User: How can a small helical binder grip a surface where hydrophobic side chains lie among charges of both signs? The target is the UBC core domain of ubiquitin-conjugating enzyme E2 25 from Caenorhabditis elegans.

Target: TATDRLMKEIRDIHRSEHFKNGIYTFELEKEENLYQWWIKLHKVDEDSPLFEDMKKLKKDHNQDHLLFSFTFNEKFPCDPPFVRVVAPHINQGFVLGGGAICMELLTKQGWSSAYSIESCILQIAATLVKGRARISFDAKHTSTYSMARAQQSFKSLQQIHAKSGWY

Starting 69-residue minibinder: NEEQDKAYMKFFVRLIAVLAEKQKNDTLFGSDYANLLDKARNAKSLDEVLDYLDDFLEKISKKREAAKQ

Predicted complex (target, then binder):
């Protein structure tokens, strides 16, 4: 079942070298809900402009990571996770409005049940760098990282996107 | 490090406890969840918790497969 696989993924993550080395960390949104994860990506390619932006984010805004939401459904691992950047606001890097990430492996057609969640996390990190992602430090984009505000923005963007076609 | 491992062990005990409570009346898997919780609570290291979870996941997988037959 999806629950069995998610437990396996969590176990595998805790054995992972990348997790042990602090490249990323994770949390369940709620203890009772295996189907909603927060992924905190702490490090990307040290030579990238994105990593320099991340150092500035930590210095100026006291945030040491890029925050992602992973949402799973009952068909996981046959269906991919739904992945969204929550904070900070990211320009380019294949990040769409609302935080969705344009990557083939995250689509139903390009996903494989053999892929691990760790591999998704690492591929997202690499794709942001390859896509020349930059953190926006514009005052209108650096507001609070409230979960409630992120959820509101997501719902509003979904309604708008039905007509604009950028989803 | 040892402090981080203790935190992860607590995380797993809490997660397993939630799952065991949800499954406590399941006649097929309820006892497996309860046994896993007991083992996790008495584990001496994070590696032991992960090993117990490996054994549990393998056992559950075999029981699901047997139930389909």
């Amino acid at each position: 079942t999806a629950t069995d696989r998610l437990m396996k993924e969590i176990r595998d993550i805790h054995r992972s070298e990348h997790f042990k080395n602090g490249i990323y960390t994770f949390e369940l949104e709620k203890e009772e809900n295996l189907y909603q994860w927060w992924i905190k990506l702490h490090k990307v390619d040290e030579d990238s402009p994105l990593f320099e932006d991340m150092k500035k984010l930590k210095k100026d805004h006291n945030q040491d990571h890029l925050l992602f939401s992973f949402t799973f459904n009952e068909k996981f691992p046959c269906d991919p996770p739904f992945v969204r950047v929550v904070a900070p606001h990211i320009n380019q890097g294949f990040v769409l409005g609302g935080g969705a990430i344009c990557m083939e492996l995250l689509t139903k057609q390009g996903w494989s049940s053999a892929y691990s969640i760790e591999s998704c996390i690492l591929q997202i990190a690499a794709t942001l760098v390859k896509g020349r992602a930059r953190i926006s430090f514009d005052a209108k984009h650096t507001s609070t990282y409230s979960m409630a505000r992120a959820q509101q923005s997501f719902k509003s963007l979904q309604q708008i996107h039905a007509k604009s076609g950028w989803y | 490090n040892e402090e981080q491992d203790k935190a992860y062990m607590k995380f797993f005990v809490r997660l397993i406890a939630v799952l065991a409570e949800k499954q406590k009346n399941d006649t097929l898997f309820g006892s497996d969840y309860a046994n896993l919780l007991d083992k996790a609570r008495n584990a001496k290291s994070l590696d032991e918790v992960l090993d117990y979870l490996d054994d549990f996941l393998e056992k559950i997988s075999k029981k699901r497969e047997a139930a389909k037959q």

Expert: It has to cover the nonpolar patch while giving the surrounding charges partners. On binder helix 1, Phe11, Leu15 and Leu19 together cover target Met7, Ile10, Phe26, Leu28 and Leu34. On helix 3, Asp51, Asp54 and Arg64 form salt bridges with target Arg15, Arg11 and Asp4. All structures and changes in binding described here are computed, not measured.

User: What does Leu15Ile/Leu19Trp do to the binder?

Expert: It is predicted to be damaging. Both positions lose target Leu34: Ile15 meets target Met7 instead, while Trp19 keeps Met7 and reaches target Thr3 and Asp4. Binder Phe11 also leaves target Ile10 and His14. The new shapes may unseat helix 1, though their effects cannot be separated.

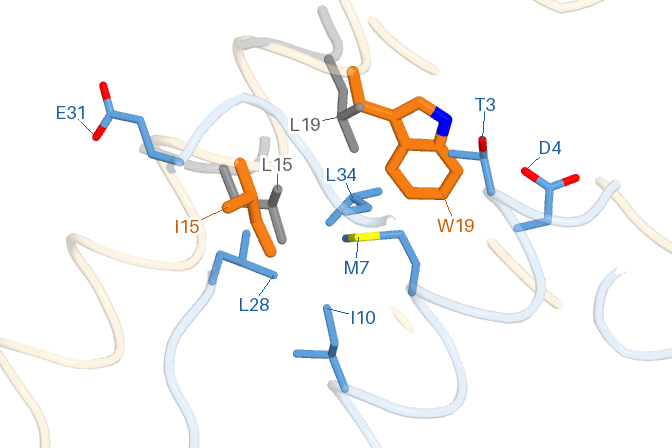
Leu15Ile/Leu19Trp, with old side chains gray, new ones orange and target residues, including Met7 and Leu34, blue. Only one of the repeated predictions is pictured each time, with dashes for its possible hydrogen bonds; the text follows the consensus of the predictions, so the two can differ.

User: And Arg64Asn?

Expert: Predicted affinity decreases. Binder Arg64 forms a salt bridge with target Asp4, which the shorter, neutral asparagine only grazes. Losing that charge pair is the likely cost.

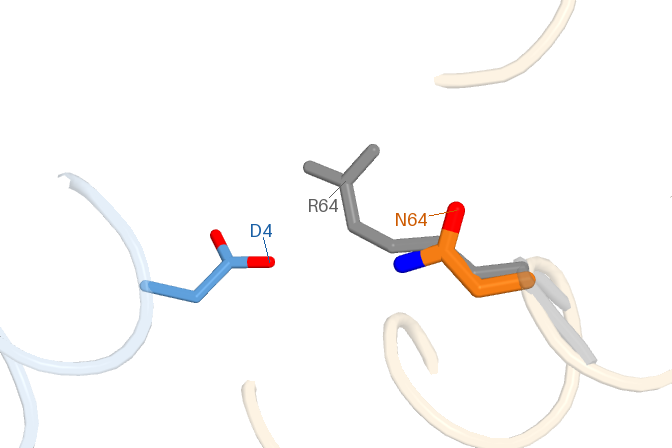
Arg64Asn beside target Asp4, with the old binder laid onto the new pose.

User: How does Tyr8Leu/Asp54Gln fare?

Expert: It comes out behind in the prediction. Binder Tyr8 rests against target His14 and Phe19, whereas leucine keeps only His14. Gln54 still touches target Arg11 but gives up the aspartate's salt bridges to Arg11 and Arg15. A new bridge from binder Asp47 to Arg15 apparently does not offset the combined changes.

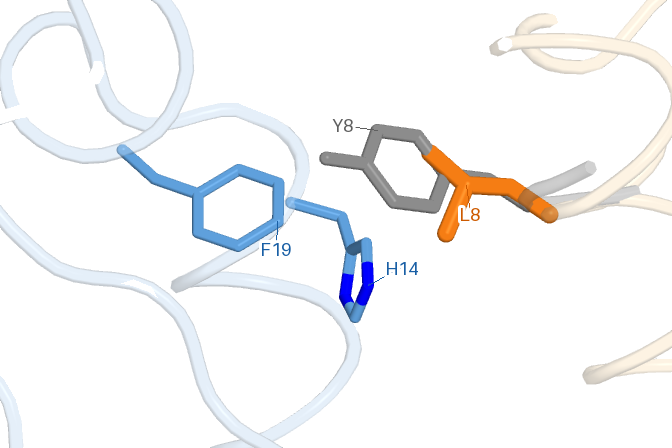
Tyr8Leu near target His14 and Phe19.

User: What about Tyr8Leu/Ile60Leu?

Expert: This candidate is predicted to bind far more weakly. Leu8 retains target His14 and Phe19, and binder position 60 only brushes target Asp4 either way, so direct contacts explain little. Binder Phe11, however, loses target Ile10, His14 and Leu28, suggesting disturbed packing nearby.

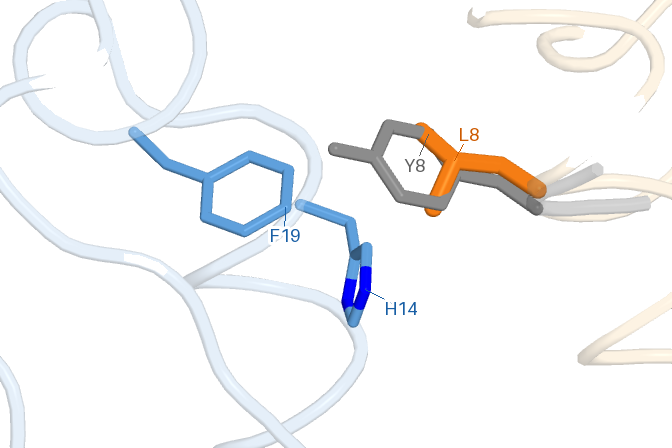
Tyr8Leu with target His14 and Phe19.

User: What happens with Phe11Tyr/Leu57Asp?

Expert: Predicted affinity decreases sharply, and the binder cannot be placed reliably. In the incumbent, the best design so far, Phe11 nestles among target Ile10, His14, Phe26 and Leu28, while Leu57 covers target Met7 and Lys8. Burying a hydroxyl or carboxylate there probably strips away water without compensation, but either mutation could be responsible.

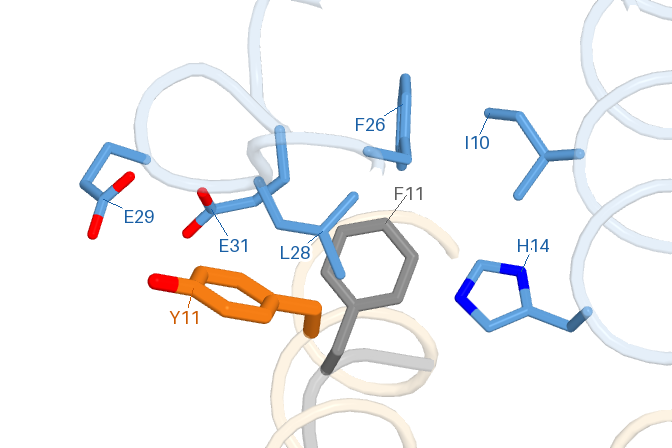
Phe11Tyr among target residues including Ile10, His14, Phe26 and Leu28.

User: And Phe11Val/Ile60Pro?

Expert: The pair is predicted to be severely damaging, again with no trustworthy arrangement of the complex. Valine may be too small to fill the phenylalanine's place. Binder Ile60 hardly meets the target, but proline lacks a backbone amide hydrogen and could disrupt helix 3.

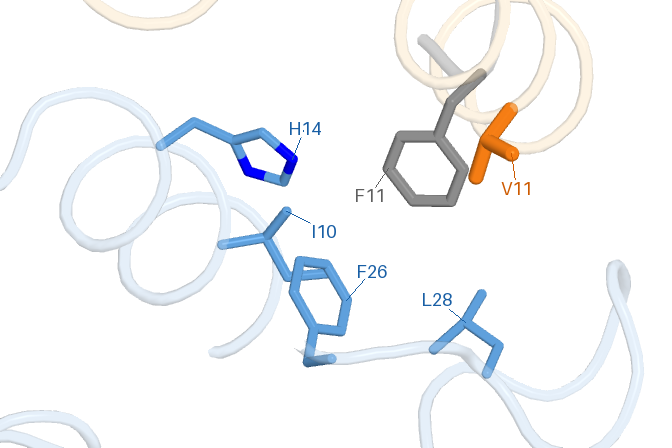
Phe11Val amid target Ile10, His14, Phe26 and Leu28.

User: What does Tyr52Asp/Leu53Ile do?

Expert: It is predicted to be tolerated, without displacing the incumbent. Binder position 52 has no lasting target contact in either form, and Ile53 leans on target Arg11 as leucine does. Binder Asp54 loses its bridge to target Arg15, while Asp47 gains a backbone hydrogen bond with that arginine, perhaps an even trade.

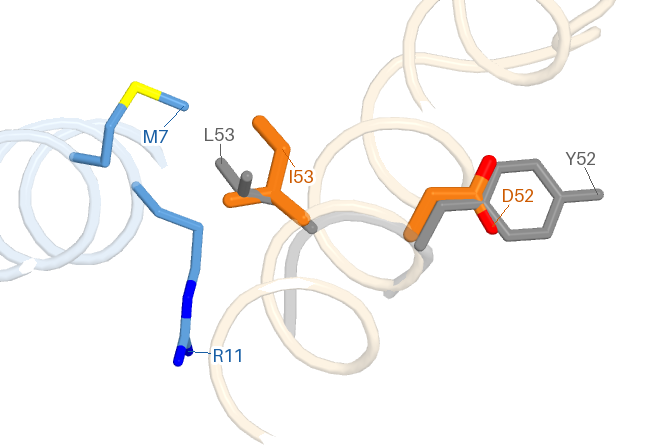
Tyr52Asp/Leu53Ile with target Met7 and Arg11.

User: How about Leu19Val/Leu50Tyr?

Expert: Predicted affinity is about unchanged. Val19 keeps target Met7 but exchanges Leu34 for Thr3, and Tyr50 keeps target Arg11 and Arg15 but loses His14. Other contacts shift too, with binder Leu15 gaining target Met7 and Ile10, so repacking may absorb the changes in size.

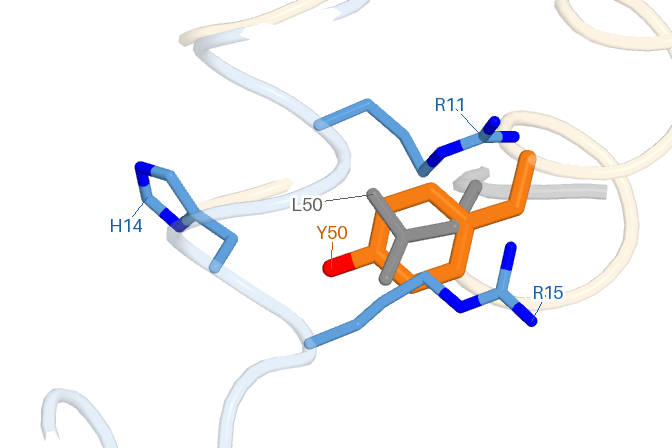
Leu50Tyr beside target Arg11, His14 and Arg15.

User: And Arg64Ser?

Expert: The binder is predicted to bind more weakly. Serine loses the salt bridge to target Asp4 and finds no stable partner. With asparagine also falling behind, the inference is that this position benefits from a long, positive side chain.

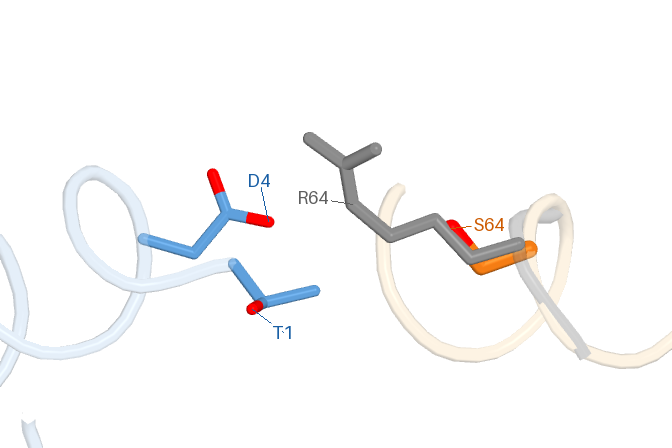
Arg64Ser with target Thr1 and Asp4.

User: What about Ser61Ala?

Expert: It comes out level in the prediction. Neither side chain engages the target consistently, and alanine's preference for helices brings no evident benefit. The starting design remains the incumbent.

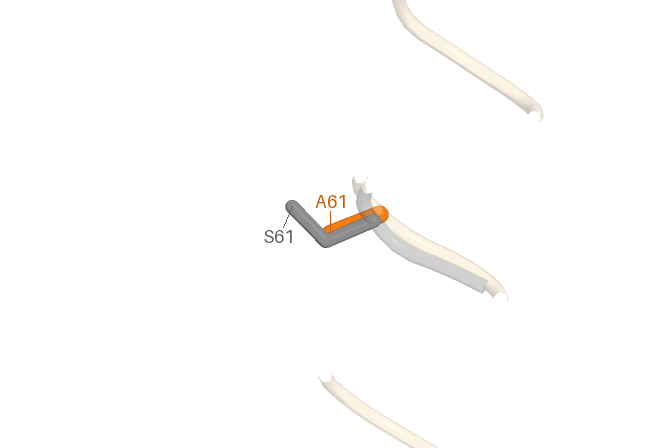
Ser61Ala, with no target residue close enough to draw.

User: How does Tyr8Asp/Leu15Met fare?

Expert: It is predicted to bind more tightly and becomes the incumbent. Asp8 keeps target His14 but gives up Phe19, while Met15 preserves the leucine's contact with target Leu34. A small polar group may suit the histidine's surroundings, but the contacts do not explain the gain, and this pair alone cannot assign credit.

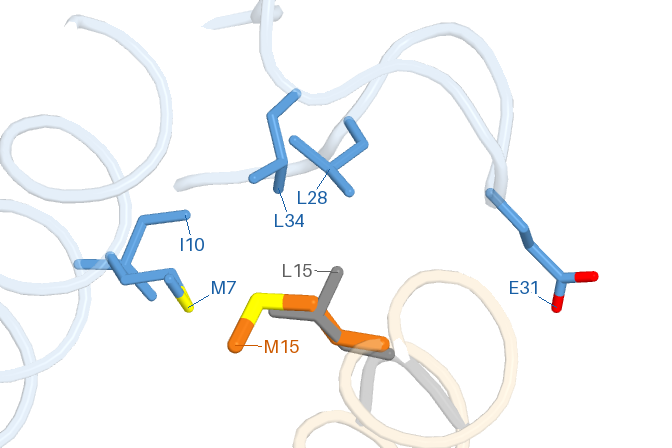
Leu15Met near target residues including Met7, Ile10 and Leu34.

User: From there, what does Lys22Asn do?

Expert: It probably comes out behind in the prediction. Binder Lys22 donates a hydrogen bond to the backbone of target Glu32. Asparagine makes no persistent contact, plausibly because it is too short to reach that loop.

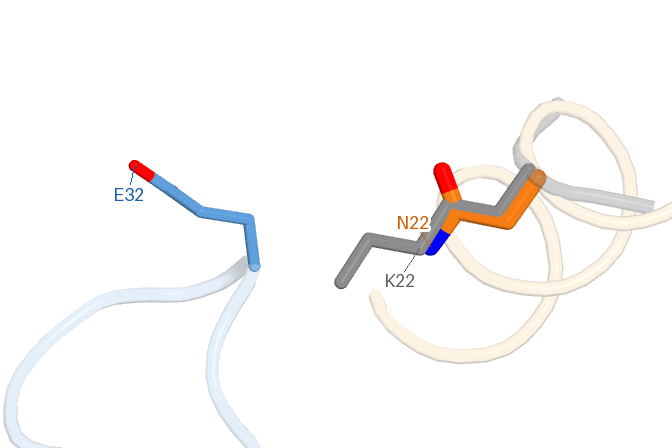
Lys22Asn beside target Glu32.

User: And Gln4Arg/Ile16Val?

Expert: Predicted affinity stays about the same, so neither mutation is kept. Unlike the glutamine, Arg4 reaches the target, hydrogen bonding to the backbone of Lys20. Binder position 16 has no regular partner before or after. An added hydrogen bond need not yield a net gain.

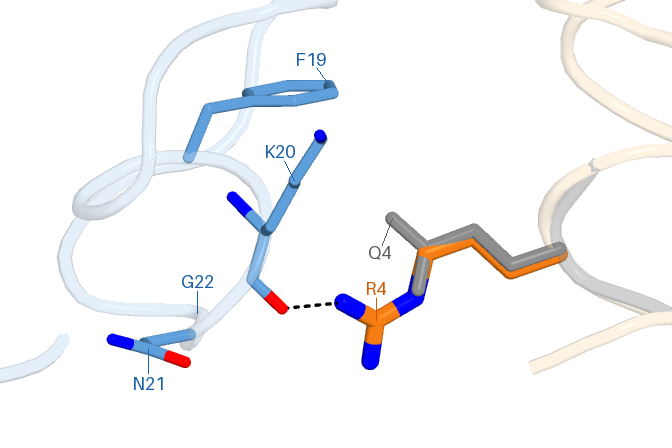
Gln4Arg near target Phe19, Lys20, Asn21 and Gly22.

User: What about Asp8Asn/Ile60Val?

Expert: This is predicted to be tolerated, and the incumbent stands. Asn8 touches target His14 as aspartate does, and Val60, like isoleucine, only skims target Asp4. That suggests a negative charge is not essential at binder position 8.

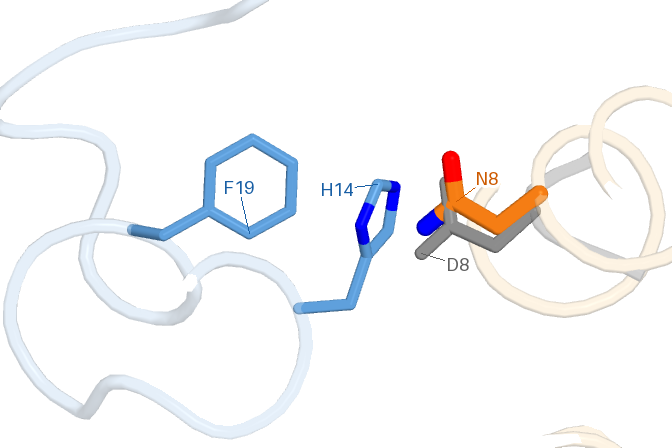
Asp8Asn with target His14 and Phe19.

User: What happens with Asp8Leu/Met15Leu?

Expert: It comes out far behind in the prediction. Leu8 still meets target His14, and Leu15 keeps target Leu34 while adding Met7. Yet binder Phe11, Val18 and Leu19 lose target Ile10, Glu32 and Leu34, respectively. Every candidate carrying Leu8 so far falls behind, which casts suspicion on it, although it always arrives with another mutation.

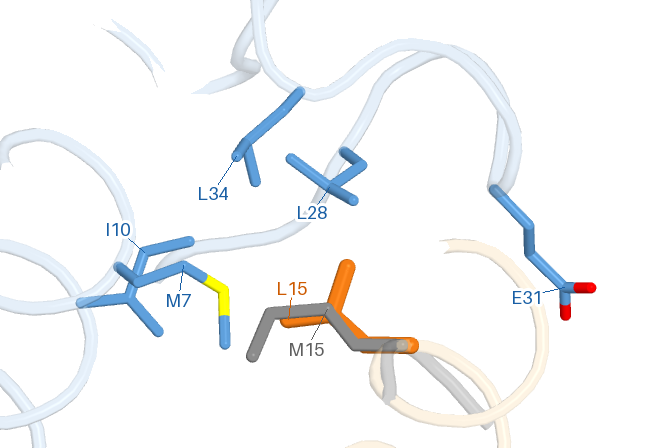
Met15Leu among target residues including Met7, Glu31 and Leu34.

User: And Gln4Arg/Phe12Leu?

Expert: Predicted affinity increases slightly, and both mutations are carried forward. Arg4 lies against target Lys20, where glutamine has no lasting contact. The smaller Leu12 keeps target His14 but releases Ile10, which binder Phe11 also loses and Met15 picks up. The modest benefit may come from the longer reach, the repacking or both.

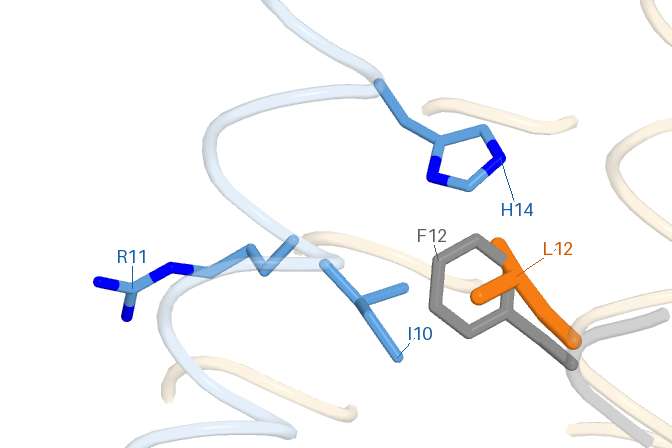
Phe12Leu beside target Ile10, Arg11 and His14.

User: How does Arg4Gln/Ala40Val compare?

Expert: The prediction is roughly a tie, leaving the incumbent in place. Gln4 merely grazes target Phe19 and Lys20, and binder position 40, on helix 2, has no steady partner either way. The arginine's contact with Lys20 therefore seems to contribute little.

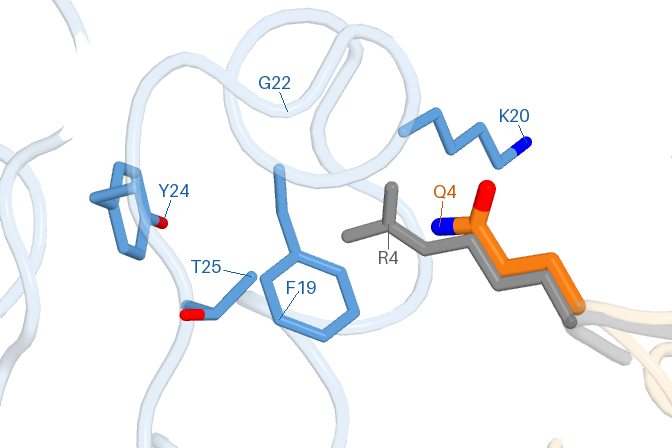
Arg4Gln near target residues including Phe19 and Lys20.

User: What does Lys22Tyr/Asp54Gln do?

Expert: It is predicted to be tolerated but is not adopted. Tyr22 keeps the hydrogen bond to the target Glu32 backbone, adds one to that of Leu34, and lies against target Thr3, Leu34 and Tyr35. Gln54 trades salt bridges with target Arg11 and Arg15 for a hydrogen bond to Arg11. A gain at the loop may cancel a loss at the arginines, though neither is isolated.

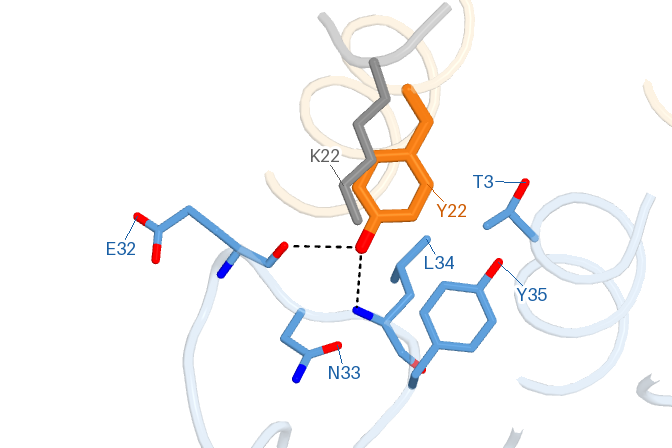
Lys22Tyr with target residues including Glu32, Leu34 and Tyr35, the old binder laid onto the new pose.

User: And Met15Leu alone?

Expert: It is predicted to be advantageous and becomes the incumbent. Leu15 keeps target Leu34 and drops the methionine's contact with Ile10. Binder Arg14 switches its salt bridge from target Glu31 to Glu32, while binder Lys22 loses its hydrogen bond. The less flexible leucine may settle at lower cost. This also suggests that position 8 drives both the gain from Tyr8Asp/Leu15Met and the loss from Asp8Leu/Met15Leu, although the surrounding sequence now differs.

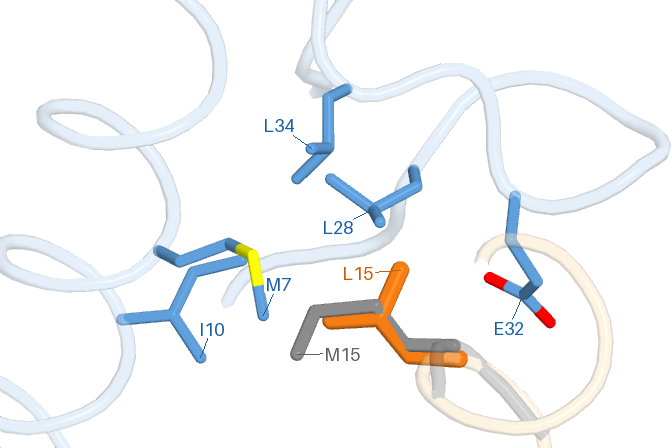
Met15Leu among target residues including Ile10, Glu32 and Leu34.

User: Which design is best overall?

Expert: The one carrying Gln4Arg/Tyr8Asp/Phe12Leu, with position 15 back at leucine. It is predicted to bind far more tightly than the start, and its interface is modelled with confidence.

Final design: NEERDKADMKFLVRLIAVLAEKQKNDTLFGSDYANLLDKARNAKSLDEVLDYLDDFLEKISKKREAAKQ

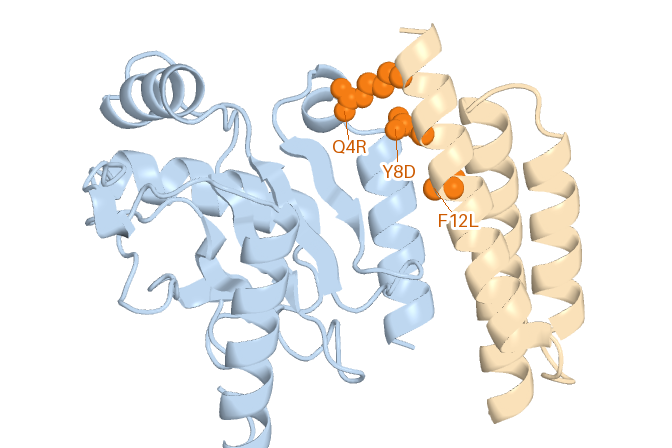
The whole final complex, with the target pale blue, the binder pale orange and side chains that differ from the start as orange spheres.

User: What does this target want from a binder?

Expert: The predictions favor a hydrophobic center, with binder Phe11 against target His14, Phe26 and Leu28, and Leu15, Leu19, Phe56 and Leu57 covering target Leu34 and Met7. Binder Leu50 and Leu53 lie along target Arg11. Around this center they favor complementary charges: binder Asp51 and Asp54 at the target's Arg11 and Arg15 patch, Arg14 at target Glu32, and Arg64 at target Asp4, the pairing best supported by single mutations.

They also favor a small polar residue at binder position 8, and leucine over methionine at 15. Arg4 with Leu12 offers a slight predicted benefit. They argue against short neutral residues at 64 and probably asparagine at 22. On the less direct evidence of paired mutations, they also disfavor leucine at 8, Ile15 with Trp19, replacing Phe11, an acid at 57 and proline within helix 3.